Minibinder design against an Rpn family nuclease

The target is an Rpn family recombination-promoting nuclease/putative transposase from Saccharibacillus endophyticus, possibly a single domain of it.

Target sequence: MRAIRLKLPGFLIRCGADNPKFGIIKKEKIGAECQLINIEMQLFNKYDIEKRTLFYWSRRYGAQLSEGDPYQTLKKCATIHILNYSALPNQQVHNVFHLREDRSAITLIDDLEIHFLELSKLSDTLPNDGGLENGLWFLNGIELEHWEALKKSLETC

Starting binder, 65 residues: EKKIKVFTRVQRGDKYVEGEADYDVDKNTIENITITVNDDDDDDDEVERMKLMVKLILKIIKSIL

A model of the two together, with the target as the first chain:
């Protein structure tokens, strides 16, 4: 009885899916400057994510201009990768990359923004802050546990 | 009034499911959701799981944005 009910109602409802600091900051920045967001989830590591992210970002960003358009019309493009493997050599679930001067960390332009959300680094327990990590925790649960239950249910059809 | 185009893709091998939506910045809403699949294979279990992942990604995008 309880296995199916535990995977949906209790965790989804009571997690507090918002982190006001992160959500407010993200909305304000993205709403003002971002025109396009790409989110990609690859379920298998092909060992090429660094080149893939730069290729996709460059293609999307450059496609905004036609011949004769002023460069000032270019708008921010954000790419977000959701990974079920560990890609970066740290313990952070969420990593963000921008263009910065090597010594002073001055941002050249905010138009390039690349995120890595690494499900493999989520804790085994539900995050206590709500927000982004709560959503990723449930997404990871669909990958691992909810899929098994969903798959069994669909097999009887 | 200002809307951001959001594209989502969940991929497993050569199968993928894509989601498109608009994020309305002023209303903080995800609107006009369209989900498409590139595979006419009759193996629905993997596709249905991938559709669920796309829908969840679109719901949590507000926490990122």
């Amino acid at each position: 009885m309880r296995a199916i009910r535990l995977k949906l109602p209790g965790f989804l409802i009571r997690c507090g899916a918002d982190n006001p600091k992160f959500g407010i900051i993200k909305k304000e920045k993205i709403g003002a400057e971002c025109q396009l967001i790409n989110i990609e989830m690859q379920l298998f590591n092909k060992y090429d994510i660094e080149k893939r992210t730069l290729f996709y970002w460059s293609r999307r960003y450059g496609a905004q201009l036609s011949e004769g358009d002023p460069y000032q019309t270019l708008k921010k493009c954000a790419t977000i990768h959701i990974l079920n493997y560990s890609a970066l050599p740290n313990q952070q679930v969420h990593n963000v990359f921008h263009l910065r001067e090597d010594r002073s960390a001055i941002t050249l332009i905010d138009d390039l923004e690349i995120h890595f959300l690494e499900l493999s680094k989520l804790s085994d327990t539900l995050p206590n802050d709500g927000g982004l990590e709560n959503g990723l925790w449930f997404l990871n649960g669909i990958e691992l546990e909810h899929w098994e239950a969903l798959k069994k249910s669909l097999e009887t059809c | 009034e200002k809307k951001i185009k959001v594209f989502t893709r969940v991929q497993r091998g050569d199968k993928y499911v894509e989601g498109e939506a608009d994020y309305d910045v002023d209303k903080n809403t995800i609107e006009n959701i369209t989900i498409t699949v590139n595979d006419d294979d009759d193996d629905d279990d993997e596709v249905e799981r991938m559709k669920l992942m796309v829908k969840l990604i679109l719901k949590i995008i507000k926490s990122i944005l």

The site comprises a target strand running from Gln35 to Gln42, the loop residues Leu43 and Phe44, and a neighboring, largely hydrophobic surface that includes Leu132, Leu139, Ile142 and Trp147. The starting binder paired its first strand with the target strand and laid its helix against that surface.

All structures and changes in binding described here were predicted, not measured. Each candidate was made from the best design so far, called the template, and compared with it. Replacements always refer to the binder.

1. Q11M, in the first strand, left predicted binding about the same. Gln11 had formed backbone hydrogen bonds with target Met41 and Leu43. Methionine kept them and added packing against target Glu40 and Gln42 as the binder shifted, but the extra contact brought no clear benefit. The starting design remained the template.

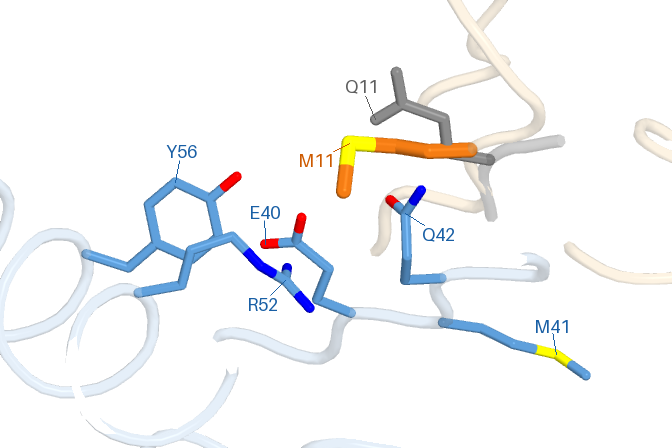
Q11M near target Glu40, Met41 and Gln42, with the old side chain gray, the new one orange and target residues blue. Here and below, any dashes link polar atoms that lie close in one sampled model; the text goes by what most predictions agree on, which may be fewer bonds.

2. V10F, in the same strand, was predicted to weaken binding and was dropped. Val10 had rested against target Met41 and Leu43. The candidate could not be placed reliably, so its contacts are unknown; the aromatic ring may have been too bulky for a space that suited valine.

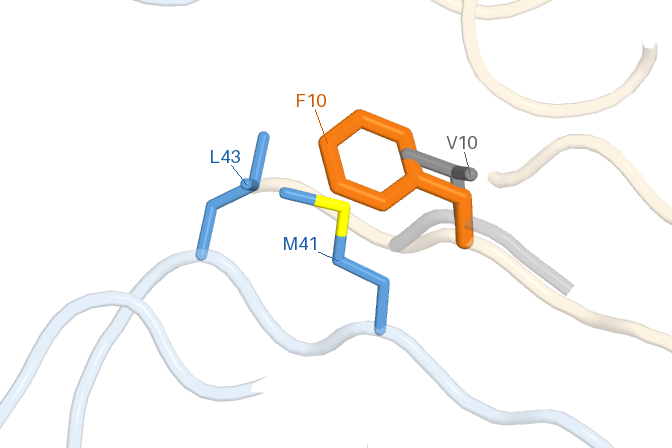
V10F beside target Met41 and Leu43.

3. K2R, near the N-terminus, with R9Y and Q11L in the first strand, gave a large predicted loss. Lys2 had only grazed target Glu33, while Arg9 and Gln11 had paired through their backbones with target Ile39, Met41 and Leu43. No dependable bound structure emerged, and the loss could not be assigned to one replacement. None was kept.

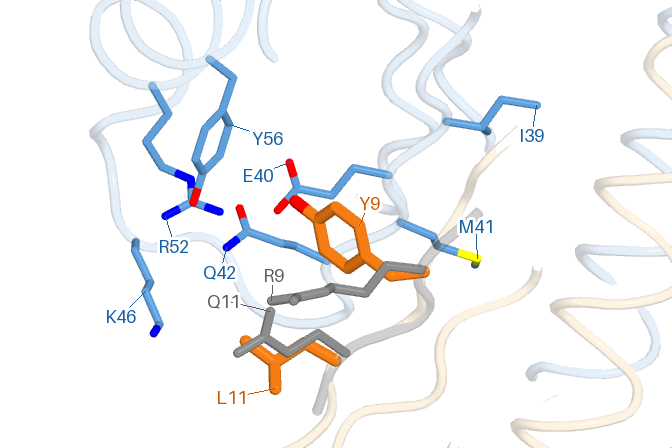
R9Y and Q11L along target Ile39 to Gln42.

4. K5M and F7W in the first strand, with M53I in the helix, made a poorer predicted binder and were discarded. Lys5 and Phe7 had hydrogen-bonded to the target backbone at Gln35, Ile37 and Ile39. Met53 had contacted target Met41, Leu139, Ile142 and Glu143. Branched isoleucine might fit there less well than flexible methionine, but the candidate's placement was uncertain and the replacements were not tested separately.

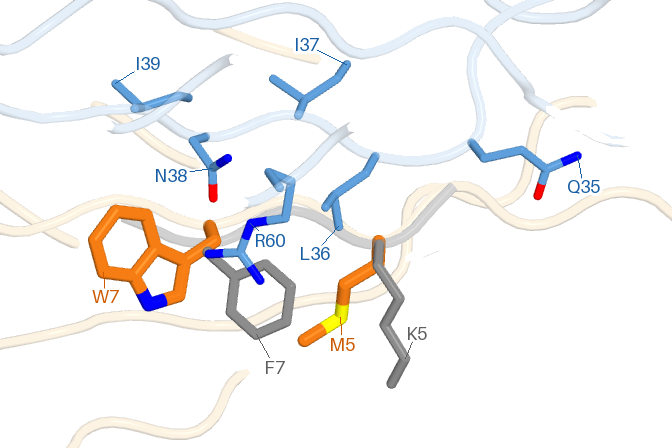
K5M and F7W by target Gln35 to Ile39 and Arg60.

5. E48D, in the helix, made no appreciable difference to predicted binding. Glu48 had just brushed target Trp147, and the shorter aspartate had no lasting target contact, suggesting that little depended on this side chain. The template was unchanged.

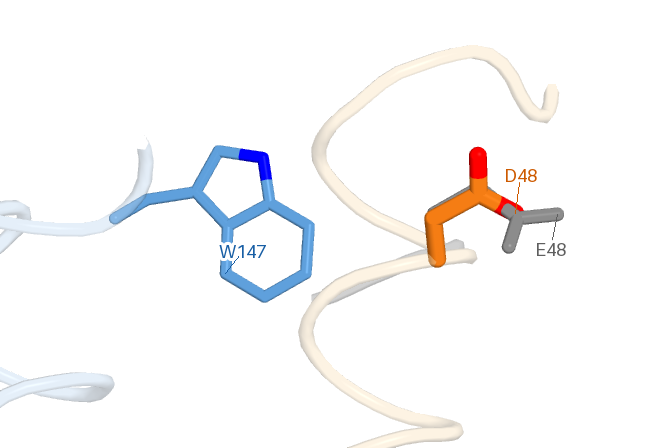
E48D near target Trp147.

6. L52T, also in the helix, was neutral in the calculation and was not adopted. Leu52 had packed against target Ile142, which the smaller, more polar threonine hardly reached. The binder shifted and its Val6 met target Ile37, perhaps offsetting the lost packing.

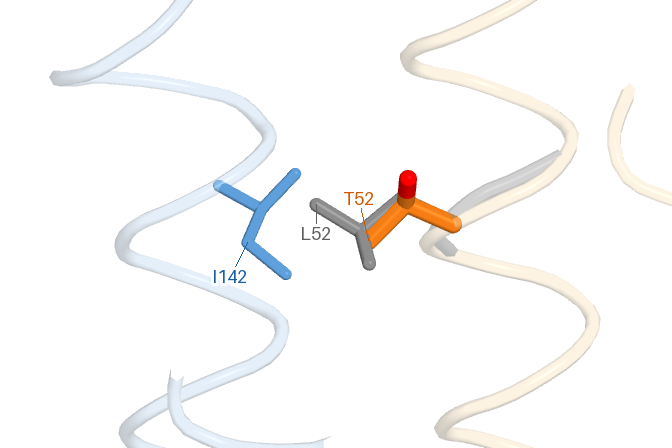
L52T beside target Ile142.

7. R49H, in the helix, was expected to bind about as well as the template, which stayed. Both arginine and histidine lay against target Trp147, as their flat end groups allow. In the shifted complex, binder Leu52 also reached Trp147, while binder Ser63 lost contact with target Leu132.

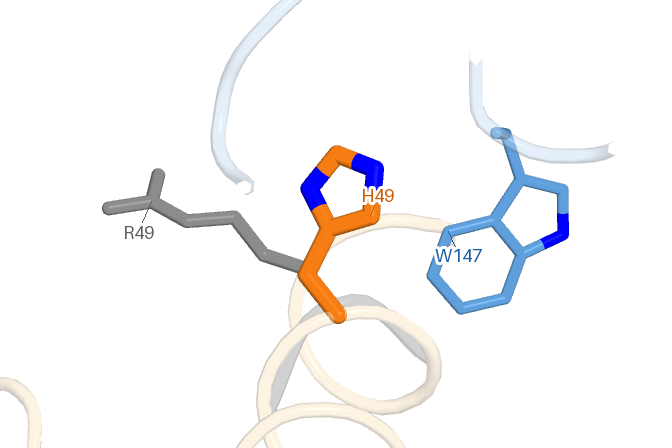
R49H next to target Trp147.

8. I57W, in the helix, was strongly disfavored by the calculation and was set aside. Ile57 had nestled among target Ile39, Met41, Ile82 and Leu139, where the strand meets the hydrophobic surface. The candidate had no trustworthy binding position. Tryptophan probably overfilled this pocket, despite being hydrophobic itself.

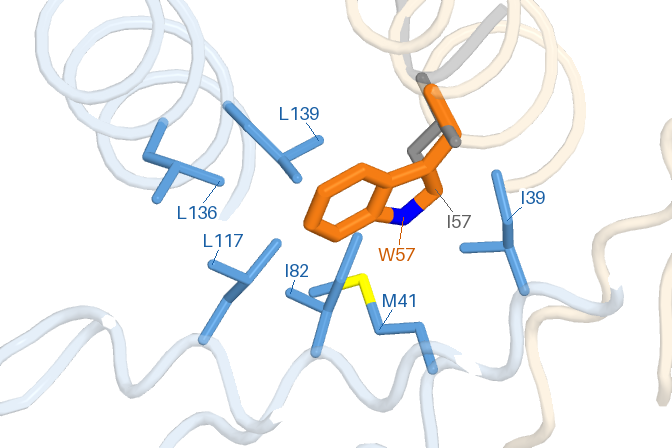
I57W among target Ile39, Met41, Ile82 and Leu139.

9. D45E, early in the helix, produced neither a predicted gain nor a loss. Asp45 had leaned on target Trp147, whereas glutamate made only glancing contact. With a shift of the binder, its Thr8 hydrogen-bonded to the backbone of target Ile39 and its Arg9 met target Glu40. The template kept aspartate.

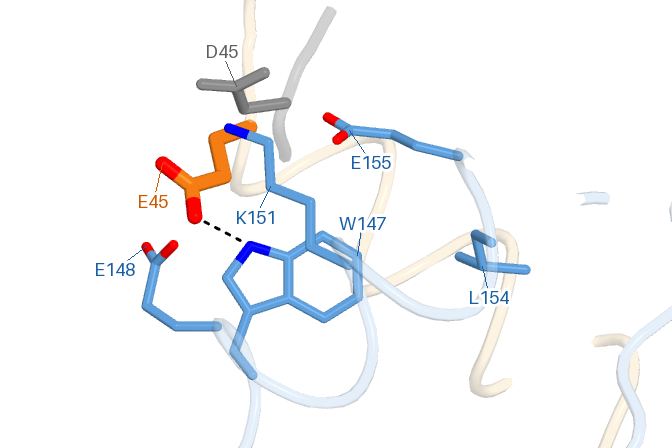
D45E near target Trp147, Glu148 and Lys151.

10. R9A, in the first strand, gave a predicted loss and was not retained. Arg9 had formed backbone hydrogen bonds with target Ile39 and Met41, and the candidate could not be positioned with confidence. Alanine can make the same bonds, so the contacts do not explain the result; its lower preference for strands may have contributed.

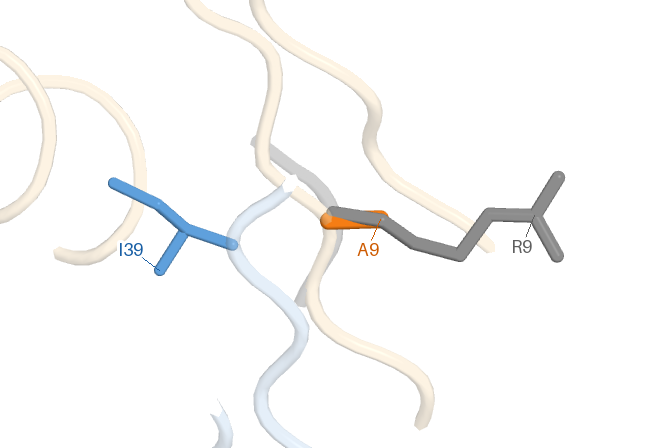
R9A beside target Ile39.

11. I4A, at the start of the first strand, was predicted to strengthen binding and became the template. Ile4 had packed against target Ile37; alanine touched both Ile37 and Gln35. The binder resettled, with Lys3 pairing to the backbone of target Gln35, Val6 reaching target Ile37 and Ile64 reaching target Leu117. Binder Val10 lost target Met41, and binder Arg12 lost its salt bridge to target Glu143. The smaller side chain may have let this end of the strand lie closer.

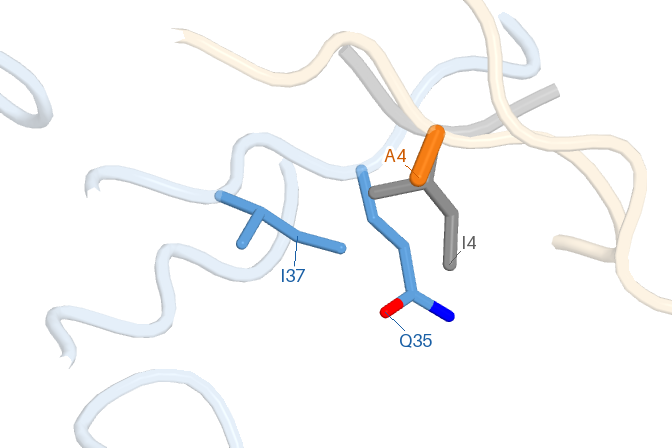
I4A against target Gln35 and Ile37.

12. K5P in the first strand, V37W in the fourth and L58E in the helix were together predicted to weaken binding greatly. Lys5 had paired with the backbone of target Gln35 and Ile37, though it lay near the like-charged target Lys27. Val37 and Leu58 had no regular target contact. The candidate's placement was unreliable. Proline lacks the amide hydrogen used in strand pairing, making it a plausible cause, but the other two could have disturbed the binder's fold. All were dropped.

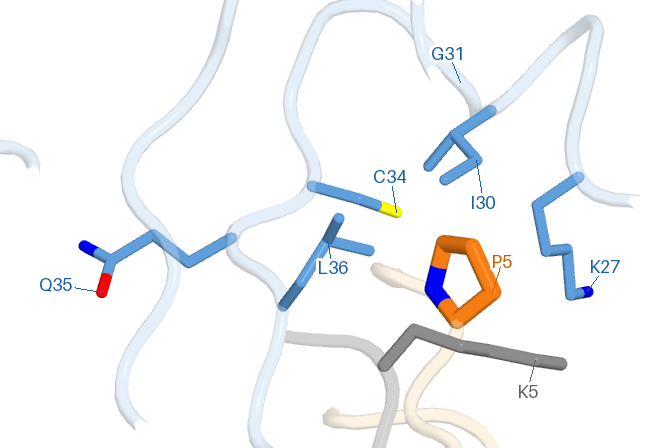
K5P near target Lys27, Gln35 and Leu36.

13. I33V, in a loop, left predicted binding essentially unchanged. Ile33 had made no consistent target contact. Valine gained a backbone hydrogen bond with target Gly10, while binder Ile57 lost target Met41 as the complex shifted. The I4A design remained the template.

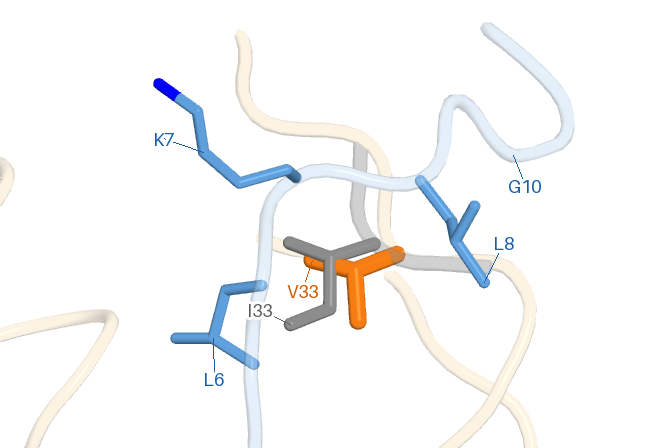
I33V near target Leu8 and Gly10.

14. I64A, at the end of the helix, was neither favored nor disfavored by the calculation and was not kept. Ile64 had packed against target Ile80, Leu117 and Leu132. Alanine instead touched target Ile30 and formed a backbone hydrogen bond with it, possibly compensating. Binder Lys3, Ala4 and Leu56 lost contacts with target Gln35, Ile37 and Phe138, respectively.

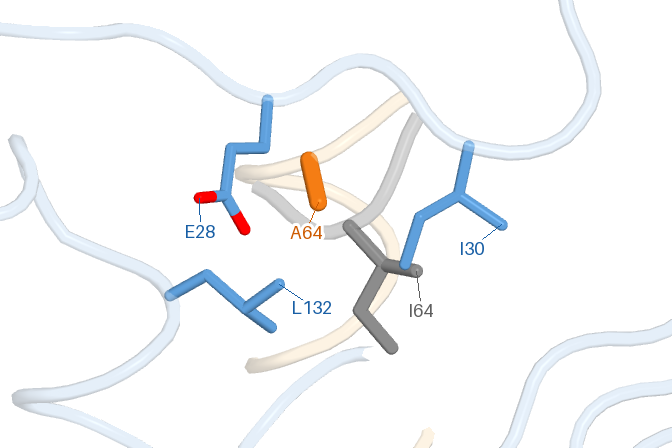
I64A near target Ile30 and Leu132.

15. A4G in the first strand, I33Y in a loop and I64E in the helix together matched the template in predicted binding. Glycine gave up alanine's packing and scarcely touched target Gln35, and Tyr33, like isoleucine, had no steady target contact. Glu64 left target Ile80 and Leu117 but packed against Ile30 and Leu132, hydrogen-bonding to both backbones. Binder Arg12 regained its salt bridge to target Glu143, while binder Lys3 lost its pairing. Opposing effects may have cancelled, and the template stayed.

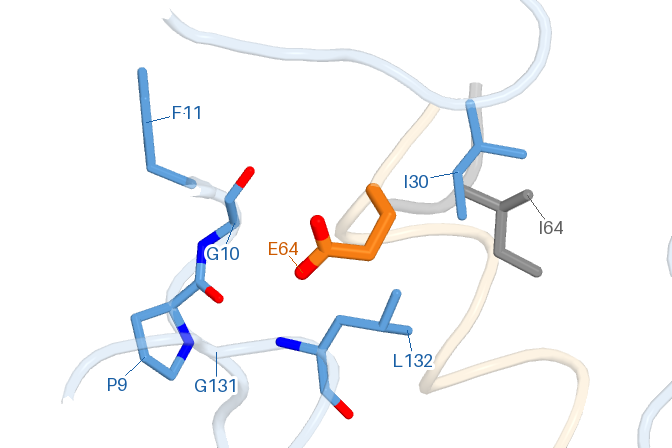
I64E near target Ile30, Gly131 and Leu132.

16. T8V, in the first strand, made a better predicted binder and became the template, retaining I4A. Both side chains packed against target Ile39, and binder Ile57 lost target Met41 as the binder moved. Valine resembles threonine with a methyl in place of the hydroxyl, which probably suited the nonpolar isoleucine better.

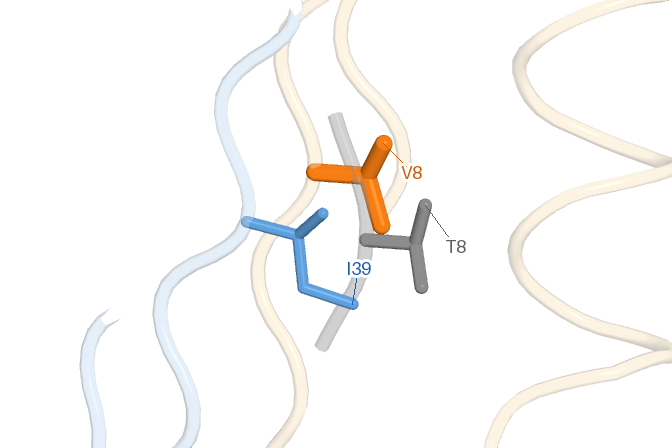
T8V against target Ile39.

17. R12K in the first strand, D22E in the second and S63F in the helix together gave a predicted gain and were carried forward. Lys12 kept arginine's packing against target Leu43 and Phe44, and residue 22 still had no stable target contact. Ser63 had touched target Leu132; phenylalanine also covered Gly131. A ring can lie close over glycine, which has no side chain, but no candidate isolated that contribution.

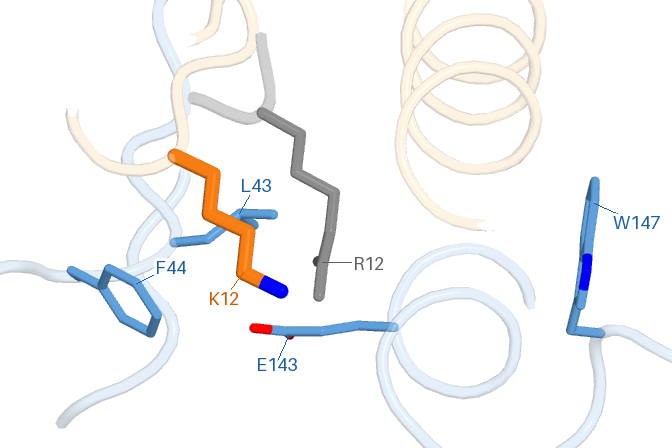
R12K near target Leu43, Phe44 and Glu143.

The best design overall carried I4A, T8V, R12K, D22E and S63F. It was expected to be a much stronger binder than the starting design, and its interface was modelled with confidence.

Final binder: EKKAKVFVRVQKGDKYVEGEAEYDVDKNTIENITITVNDDDDDDDEVERMKLMVKLILKIIKFIL

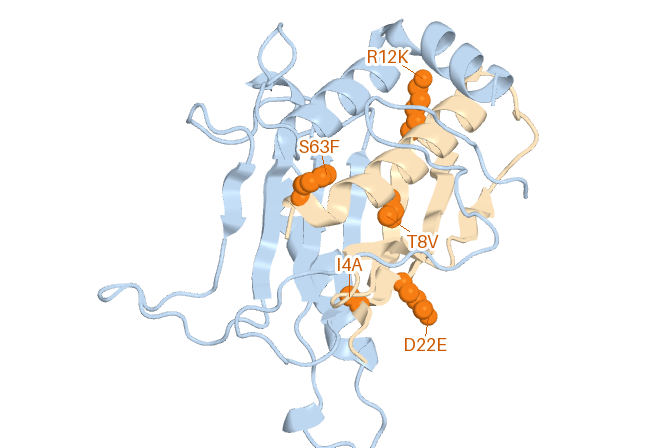
The final complex, with the target pale blue, the binder pale orange and side chains that differ from the start as orange spheres.

The predictions favor a binder strand whose residues 5, 7, 9 and 11 pair with the target backbone from Gln35 to Leu43. Between them, compact nonpolar side chains suited the target: alanine at 4, and valine at 6, 8 and 10, facing target Ile37, Ile39 and Leu43. On the helix, binder Met53, Leu56, Ile57, Ile60 and Ile61 supplied hydrophobic packing between target Ile37, Ile39, Ile82, Leu136, Leu139 and Ile142. Lys12 and Phe63 covered the two ends of the site, though they were favored only as part of a group.

Helix positions 45, 48, 49, 52 and 64 tolerated the replacements tried, and added contacts alone did not ensure a predicted gain. The calculations argue against large aromatic residues at 10 and 57, against alanine at 9 and, less directly, against proline in the pairing strand.